# An antibody Fv against a DUF385 protein

The surface covered by this antibody Fv ran across strands, loops and parts of helices, mixing valines, leucines and tryptophans with charged side chains. It belonged to a DUF385 domain-containing protein from Ktedonosporobacter rubrisoli. Nothing here was measured: all structures and binding outcomes were computed.

Target sequence: MFCSLNSKDDSMATNLAHLASEEVFYLTTIGRVSGRPHKVELWFALNGQTLYILHEGVVGDWIKNVERQPDVLVTIKDTQFTGKARLVKDRKEDELARQLLAGKYQKSADHLVEWVHAPLCFAVDLTI

Starting design: VH: EVQLVESGGGLVQPGGSLRLSCAASGFDISDDTIHWVRQAPGKGLEWVASIDQDFDLTSYADSVKGRFTISADTSKNTAYLQMNSLRAEDTAVYYCARPDDDDGDVSNPGTSLHYWGQGTLVTVSS VL: DIQMTQSPSSLSASVGDRVTITCRASQSILRFLAWYQQKPGKAPKLLIYSASSLQSGVPSRFSGSRSGTDFTLTISSLQPEDFATYYCQQSYRLFTFGQGTKVEIK

Modelled complex:
């Protein structure tokens, strides 16, 4: 029938485009022990309806939580989305995610070099 | 009831080897990230190594890379730190530690170590 | 490597004083910061995680705050049992501890 999908790009893509420049977002996971929602502040990059996160440090609670329950809430500024978290395993997606994150946060080729090569890259597929 | 007990410390000559053990009880060692942190006499805390079995991820401080190996044996519920090519600056009390469960209102974004063993002393001296 | 610069290295205070210890990260670590207390001969004890969240069982006189890359541990009314060394720790990229702050009670 119709496709306002191209017109949807005007409203949803514009909203996501404004959100893409935000420095941080908030990921809400379900605690693997408590069963309660837990919120963490993270850096991110967007590609379409997919949000990317790098994790350089040791594994934290939010990673263990999404491993058990991948359904998450994503809050960027005042806008909330549901999504599904996953570890990025595809090489091309991994390279793209790191390029997007480097472009957003890396001030020079010598800045955040080890972070850009972090061992874990996660994606959140947003439900829109 | 979560407990961590380190063992295997002692006196060793420079260039020698030693294996430390971290015996866990009250939880399955495969369910959590396990960490080694050391403290030289009269000095501050220094992270050494970490293992997460779910992600098959090991991490090491630059000061020990290539010399130390962290591992775990789930059948014995025990983590290990194999220390090779030991140097005088490796002299320290070695702690094993793990994070708390996520019981609070705010998720721990990284790792904060709630459970600690009592430590085992490694002395590297001629 | 992320450097954690902790200050002061030591301080002396009276019971009831407000004590403030600062820790500065060499780059952004968001809220990936913890504070520990360590008494002689004992393992460290976690006080604060996620920059400002109080660990269960820790007295409410302890608090943590963040302003950019500057982090603060505050003891609102120092008690005799608070004589200890305090460490900050980042876990944004691997692990780094500050050098420690020794708090002595007069």
């Amino acid at each position: 029938m119709f496709c306002s999908l191209n017109s949807k790009d005007d409203s949803m893509a514009t909203n996501l485009a404004h959100l893409a420049s935000e420095e941080v977002f908030y990921l809400t996971t379900i605690g693997r022990v408590s069963g309660r929602p837990h919120k963490v502040e993270l850096w991110f990059a967007l590609n379409g309806q997919t949000l990317y996160i790098l994790h350089e440090g040791v594994v934290g609670d939010w990673i263990k939580n999404v491993e058990r329950q991948p359904d998450v809430l994503v809050t960027i500024k005042d806008t909330q989305f549901t999504g599904k978290a996953r570890l990025v395993k595809d090489r091309k997606e991994d390279e793209l995610a790191r390029q997007l994150l480097a472009g957003k946060y890396q001030k020079s080729a010598d800045h955040l070099v080890e972070w850009v090569h972090a061992p874990l890259c996660f994606a959140v597929d947003l439900t829109i | 009831e979560v407990q961590l007990v380190e063992s295997g410390g002692g006196l060793v000559q420079p260039g020698g080897s030693l294996r430390l053990s971290c015996a866990a009880s009250g939880f399955d060692i495969s369910d959590d990230t396990i960490h080694w942190v050391r403290q030289a006499p009269g000095k501050g805390l220094e992270w050494v190594a970490s293992i997460d079995q779910d992600f098959d991820l090991t991490s090491y401080a630059d000061s020990v890379k290539g010399r130390f190996t962290i591992s775990a044996d789930t059948s014995k519920n025990t983590a290990y730190l194999q220390m090779n090519s030991l140097r005088a600056e490796d002299t320290a009390v070695y702690y094993c530690a793990r994070p708390d469960d996520d019981d609070g209102d705010v998720s721990n974004p990284g790792t904060s170590l709630h459970y600690w063993g009592q430590g085992t002393l490694v002395t590297v001296s001629s | 490597d992320i450097q954690m610069t902790q200050s002061p290295s030591s301080l002396s205070a009276s019971v009831g004083d407000r004590v403030t210890i600062t820790c500065r990260a060499s780059q952004s670590i968001l809220r990936f910061l913890a504070w520990y207390q360590q008494k002689p001969g004992k393992a460290p004890k976690l006080l604060i995680y996620s920059a400002s969240s109080l660990q269960s069982g820790v007295p409410s006189r302890f608090s943590g705050s963040r302003s950019g890359t500057d982090f603060t541990l505050t003891i609102s009314s120092l008690q005799p049992e608070d004589f200890a060394t305090y460490y900050c720790q980042q876990s944004y990229r691997l692990f780094t501890f500050g050098q420690g702050t020794k708090v002595e009670i007069k």

Binder residues are marked HC (heavy chain) or LC (light chain), and unmarked residues belong to the target. Numbering runs sequentially along each chain. A script chose the substitutions, and each mutant was built from and compared with the working design, the best so far.

## The HC loops and their LC neighbours

The first mutant had arginine in place of HC Ser107, isoleucine in place of LC Leu30 and threonine in place of LC Tyr92. It scored far below the starting design. Originally, HC Ser107 lay against His38, LC Leu30 against Leu42 and Trp43, and LC Tyr92 against Trp43 and Trp115. Losing an aromatic ring beside the tryptophans may have hurt, but the mutant could not be placed reliably on the target.

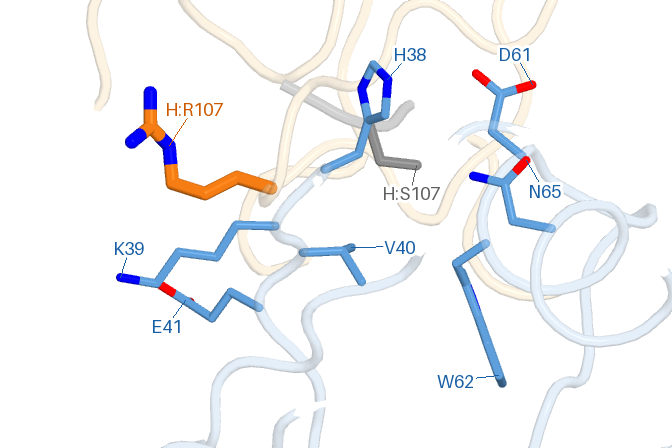
Arginine (orange) in place of HC Ser107 (gray), with the mutant laid onto the earlier pose and target residues including His38, Lys39 and Asp61 in blue. These views use one predicted model apiece and draw its polar contacts as dashes; a bond that most other predictions lack is treated as absent in the text.

With serine in place of HC Val106 and arginine in place of LC Ser91, predicted affinity fell. LC Arg91 reached Val58 and hydrogen-bonded to the Val59 backbone, where serine had only grazed Gly57. HC Ser106 lost a faint contact with Lys39. HC Asp102 gave up contacts with Arg32, Asp61 and Asn65 while others formed, leaving no clear cause.

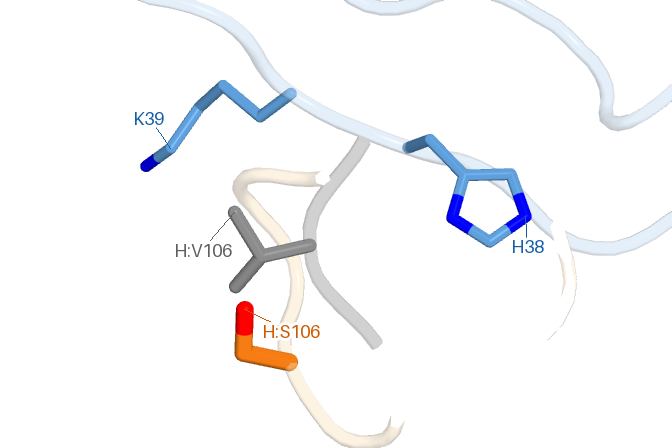
Serine in place of HC Val106, with target His38 and Lys39.

Next came phenylalanine in place of HC Asp52 and methionine in place of LC Phe95, a mutant predicted to bind more weakly. The new ring still met Val59, but the salt bridges from HC Asp52 and HC Asp54 to Lys64 vanished, and LC Met95 hardly reached Val58. A new bridge from HC Asp32 to Lys64 apparently did not compensate.

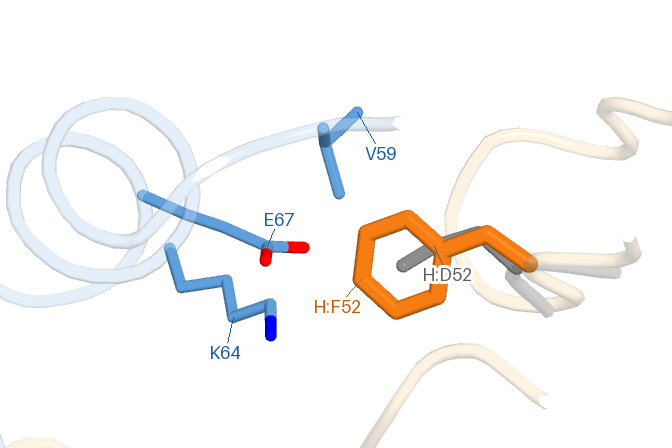
Phenylalanine in place of HC Asp52, with target Val59, Lys64 and Glu67.

## Around the target's Val33 and Val59 loops

A mutant with proline in place of HC Asp101 and aspartate in place of LC Ser52 scored above the starting design and became the working design. Proline kept the contact with Val33, while neither LC residue steadily touched the target. The Arg32 salt bridge passed from HC Asp102 to HC Asp32. Proline may have suited the nonpolar valine or stiffened the loop, though neither substitution was tested alone.

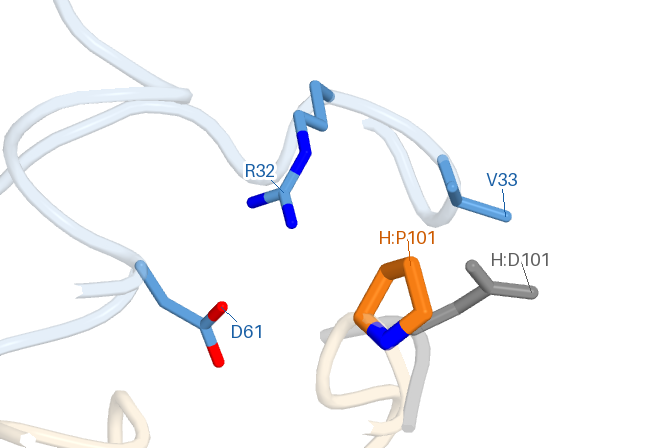
Proline in place of HC Asp101, with target Arg32, Val33 and Asp61.

Serine in place of HC Asp102 arrived with glutamate in place of LC Gln27 and proline in place of LC Leu30. Predicted affinity fell sharply. HC Ser102 rested on Val33, where aspartate had brushed Ser34, and LC Glu27 lost a marginal contact with Leu112. LC Pro30 met Glu41 instead of Leu42 and Trp43, so lost hydrophobic packing plausibly contributed.

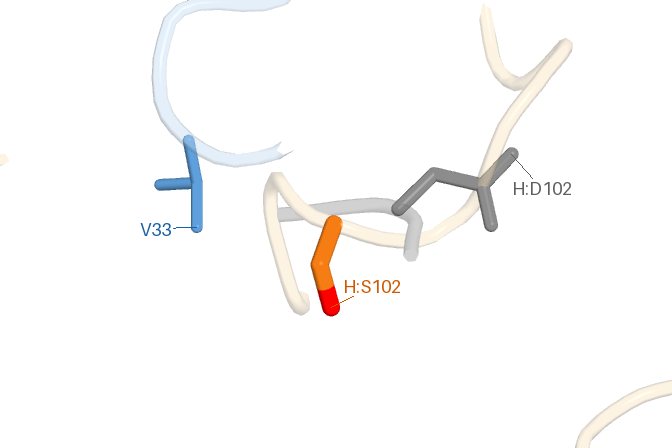
Serine in place of HC Asp102 beside target Val33, with the old binder laid onto the new pose.

Threonine in place of HC Asp52, tyrosine in place of HC Asp100 and glutamine in place of HC Asn108 gave a mutant expected to be a much weaker binder. HC Asp100 had made no steady contact, and HC Asn108 had only skimmed Asp61. Threonine could not replace the salt bridge to Lys64, but without a dependable pose that explanation remained tentative.

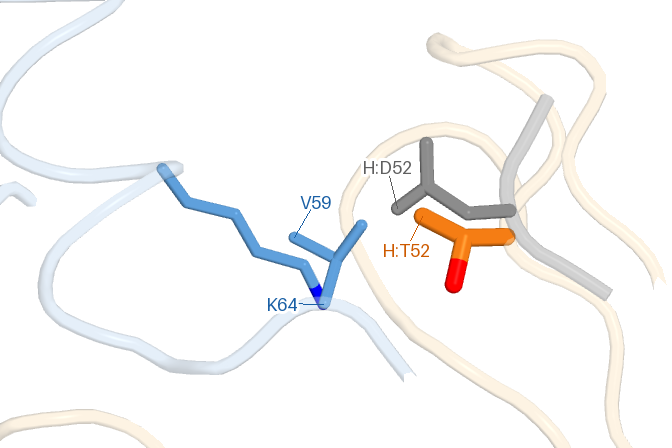
Threonine in place of HC Asp52, with target Val59 and Lys64.

Another mutant carried lysine in place of HC Ser50, isoleucine in place of HC Thr111 and tryptophan in place of LC Phe32. It scored far below the working design. Both original HC residues had lightly touched Val58, and LC Phe32 had rested on Leu42. Every replacement was larger, suggesting crowding, although the modelled complex was too uncertain to show it.

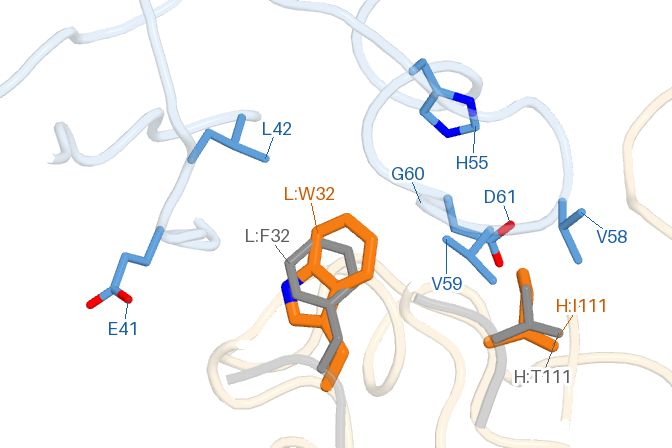
Tryptophan in place of LC Phe32 and isoleucine in place of HC Thr111, with target residues including Leu42, Val58 and Val59.

With asparagine in place of HC Asp102 as the only substitution, the Fv was predicted to bind much more weakly. A light touch on Ser34 gave way to packing against Val33, and HC Thr33 gained contact with Val59. These contacts did not explain the drop. Since asparagine is similar in size but neutral, the charge may have mattered.

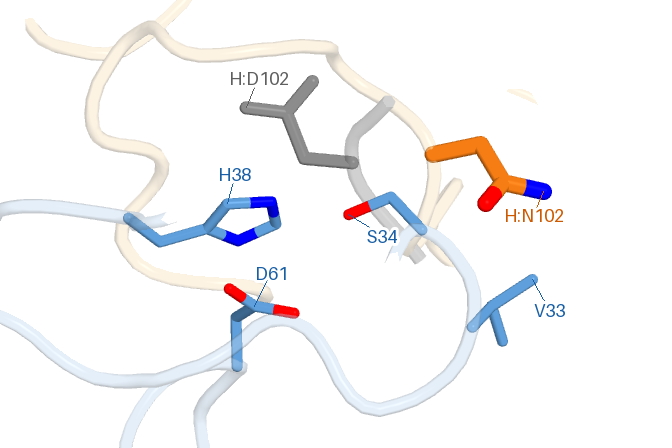
Asparagine in place of HC Asp102, with target Val33, Ser34, His38 and Asp61.

## The target's His38 strand and Asp61

Aspartate in place of HC Val106 lowered predicted affinity. Valine had grazed His38 and Lys39, whereas aspartate grazed only His38. Hydrogen bonds appeared elsewhere, but HC Pro101 lost its packing against Val33 and HC Gly104 its backbone hydrogen bond to His38, suggesting an unfavorable shift of the loop.

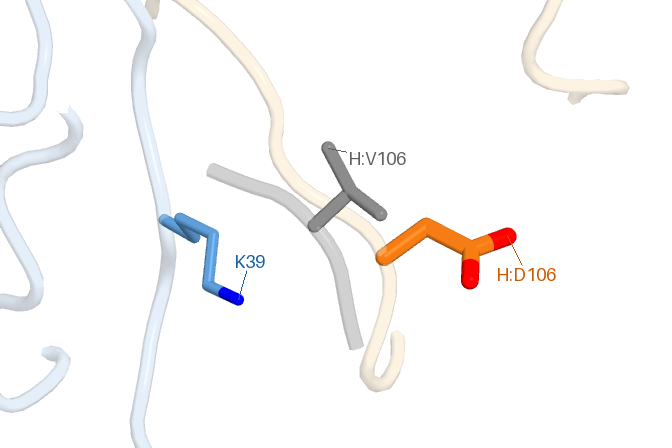
Aspartate in place of HC Val106, with target Lys39.

Aspartate in place of HC Val106 then returned alongside serine in place of HC Pro109 and phenylalanine in place of LC Tyr92. This mutant was predicted to bind more tightly, and all three substitutions were kept. HC Asp106 barely reached Lys39. HC Ser109 replaced proline's glancing contacts with a backbone hydrogen bond to Asp61, and LC Phe92 settled against Trp43 and Trp115, which tyrosine had by then only brushed. Because the aspartate alone had scored lower, the gain presumably needed one or both companions.

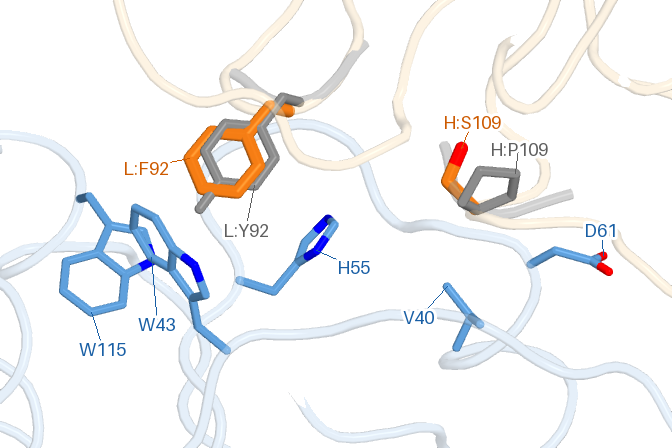
Phenylalanine in place of LC Tyr92 and serine in place of HC Pro109, with target residues including Trp43, Asp61 and Trp115.

The next mutant combined threonine in place of HC Phe55, glutamate in place of HC Asp102 and valine in place of HC Thr111. Its predicted affinity fell steeply. HC Phe55 had covered a largely hydrophobic patch of Val59, Ile63, Glu67, Leu87, Leu120 and Phe122, which threonine scarcely reached. The longer HC Glu102 lost aspartate's hydrogen bonds to His38 and the backbone from Arg32 to Ser34, and HC Val111 sat more loosely on Val58. Any of these losses could have contributed.

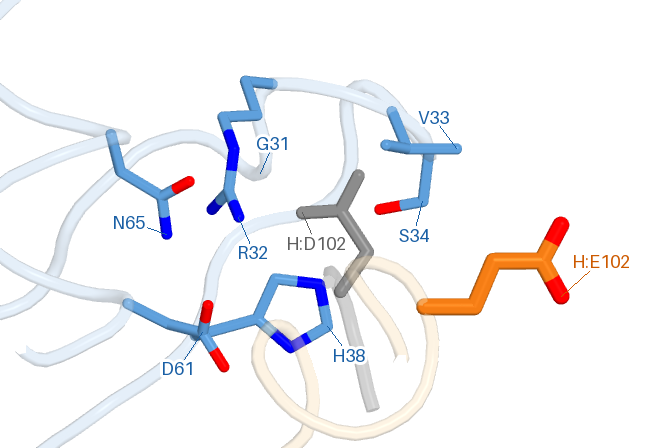
Glutamate in place of HC Asp102, with target residues including Arg32, Val33, Ser34 and His38.

With aspartate in place of HC Asn108, predicted affinity rose, and the mutant became the working design. The residue stayed against Val40, added contact with Asp61, and traded a hydrogen bond to the Glu41 backbone for bonds to the Lys39 and Trp62 backbones. Nearby, HC Asp106 gained a salt bridge to Arg36. This network apparently outweighed any repulsion from Asp61.

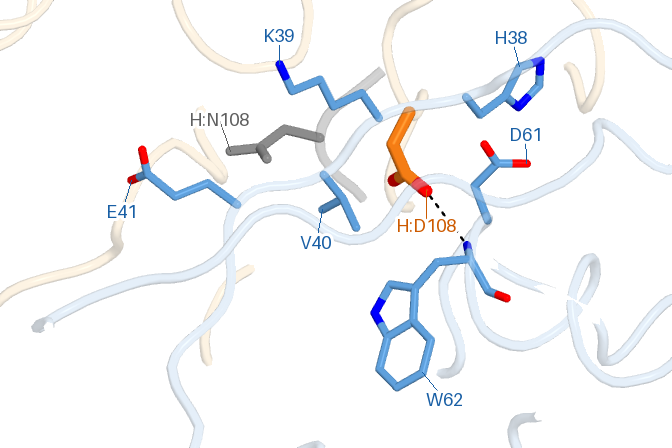
Aspartate in place of HC Asn108, with target residues including Lys39, Val40, Asp61 and Trp62.

## The target's Glu56–Gly60 loop and Arg32

Tryptophan in place of HC Thr111 was expected to make a weaker binder. Threonine had rested on Val58, and the large ring also covered His55, Val59 and Gly60. However, HC Phe55 lost Leu87, HC Pro101 lost Val33 and HC Ser109 lost a hydrogen bond to Asp61. Accommodating the ring may have disturbed the wider interface.

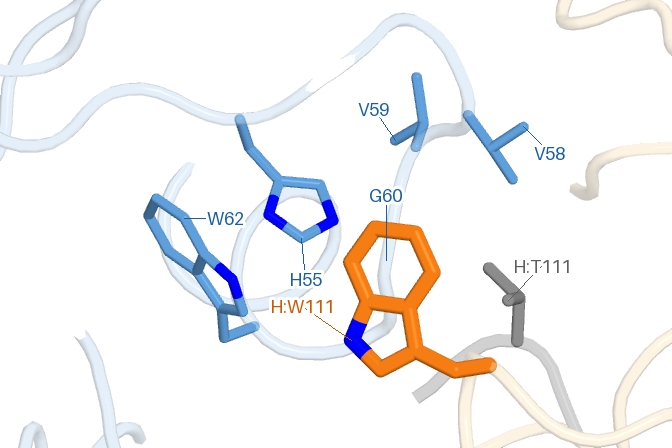
Tryptophan in place of HC Thr111, with target residues including His55, Val58 and Val59.

Isoleucine in place of LC Arg93 left predicted affinity about level and was not kept. Arginine had contacted Glu114 and formed a salt bridge with Glu56. Isoleucine lay against Trp115 instead, while LC Phe92 gained a backbone hydrogen bond with Gly57, perhaps an even trade.

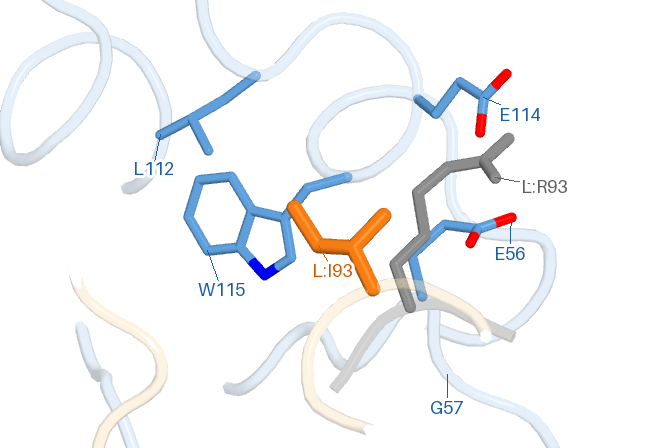
Isoleucine in place of LC Arg93, with target residues including Glu56, Glu114 and Trp115.

A mutant with glutamate in place of HC Asp32 scored about the same as the working design and was set aside. Either acid formed a salt bridge with Arg32, suggesting that this contact tolerated the extra length.

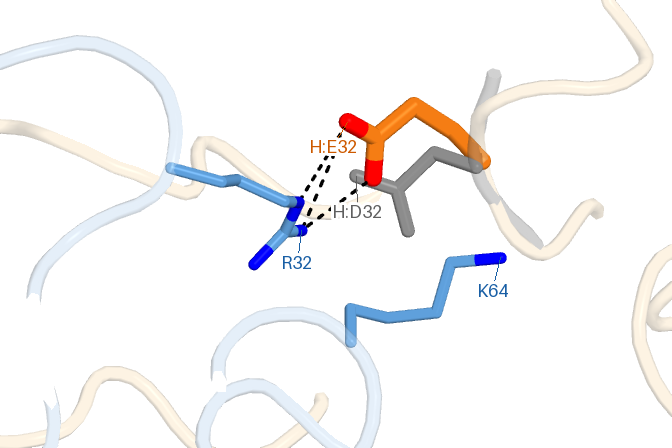
Glutamate in place of HC Asp32, with target Arg32 and Lys64.

## The whole interface

The best design carried HC Pro101, HC Asp106, HC Asp108, HC Ser109, LC Asp52 and LC Phe92. It scored far above the starting design, and its interface was predicted with confidence.

Final design: VH: EVQLVESGGGLVQPGGSLRLSCAASGFDISDDTIHWVRQAPGKGLEWVASIDQDFDLTSYADSVKGRFTISADTSKNTAYLQMNSLRAEDTAVYYCARPDPDDGDDSDSGTSLHYWGQGTLVTVSS VL: DIQMTQSPSSLSASVGDRVTITCRASQSILRFLAWYQQKPGKAPKLLIYSADSLQSGVPSRFSGSRSGTDFTLTISSLQPEDFATYYCQQSFRLFTFGQGTKVEIK

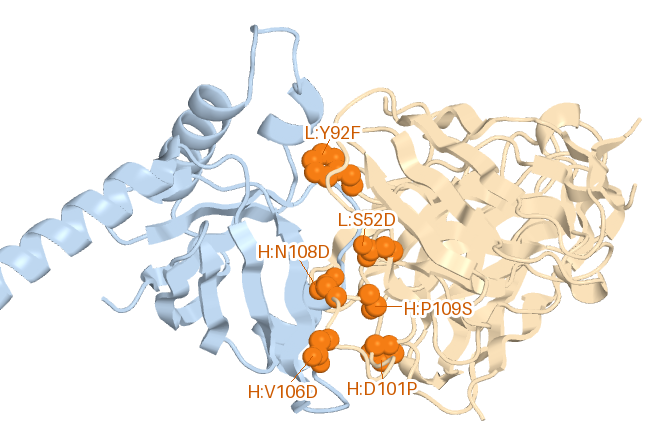
The final complex, with the target pale blue, the binder pale orange and side chains that differ from the start as orange spheres.

The predictions favored aromatic and aliphatic side chains on the target's nonpolar patches: HC Phe55 around Ile63 and Phe122, LC Leu30 and LC Phe32 on Leu42, LC Phe92 against Trp43 and Trp115, and LC Phe95 on Val58. That evidence came from contacts and combined substitutions, so individual contributions remained uncertain.

They also favored short acidic side chains, most clearly HC Asp102 by Ser34 and HC Asp108 by the Trp62 backbone, each of which outscored asparagine in a direct comparison. HC Asp52 and HC Asp54 paired with Lys64, and either acid served at HC position 32. The changes to avoid, by these predictions, were neutralizing HC Asp102, putting tryptophan in place of HC Thr111 and, less certainly, stripping away the aromatic contacts or the acids facing Lys64.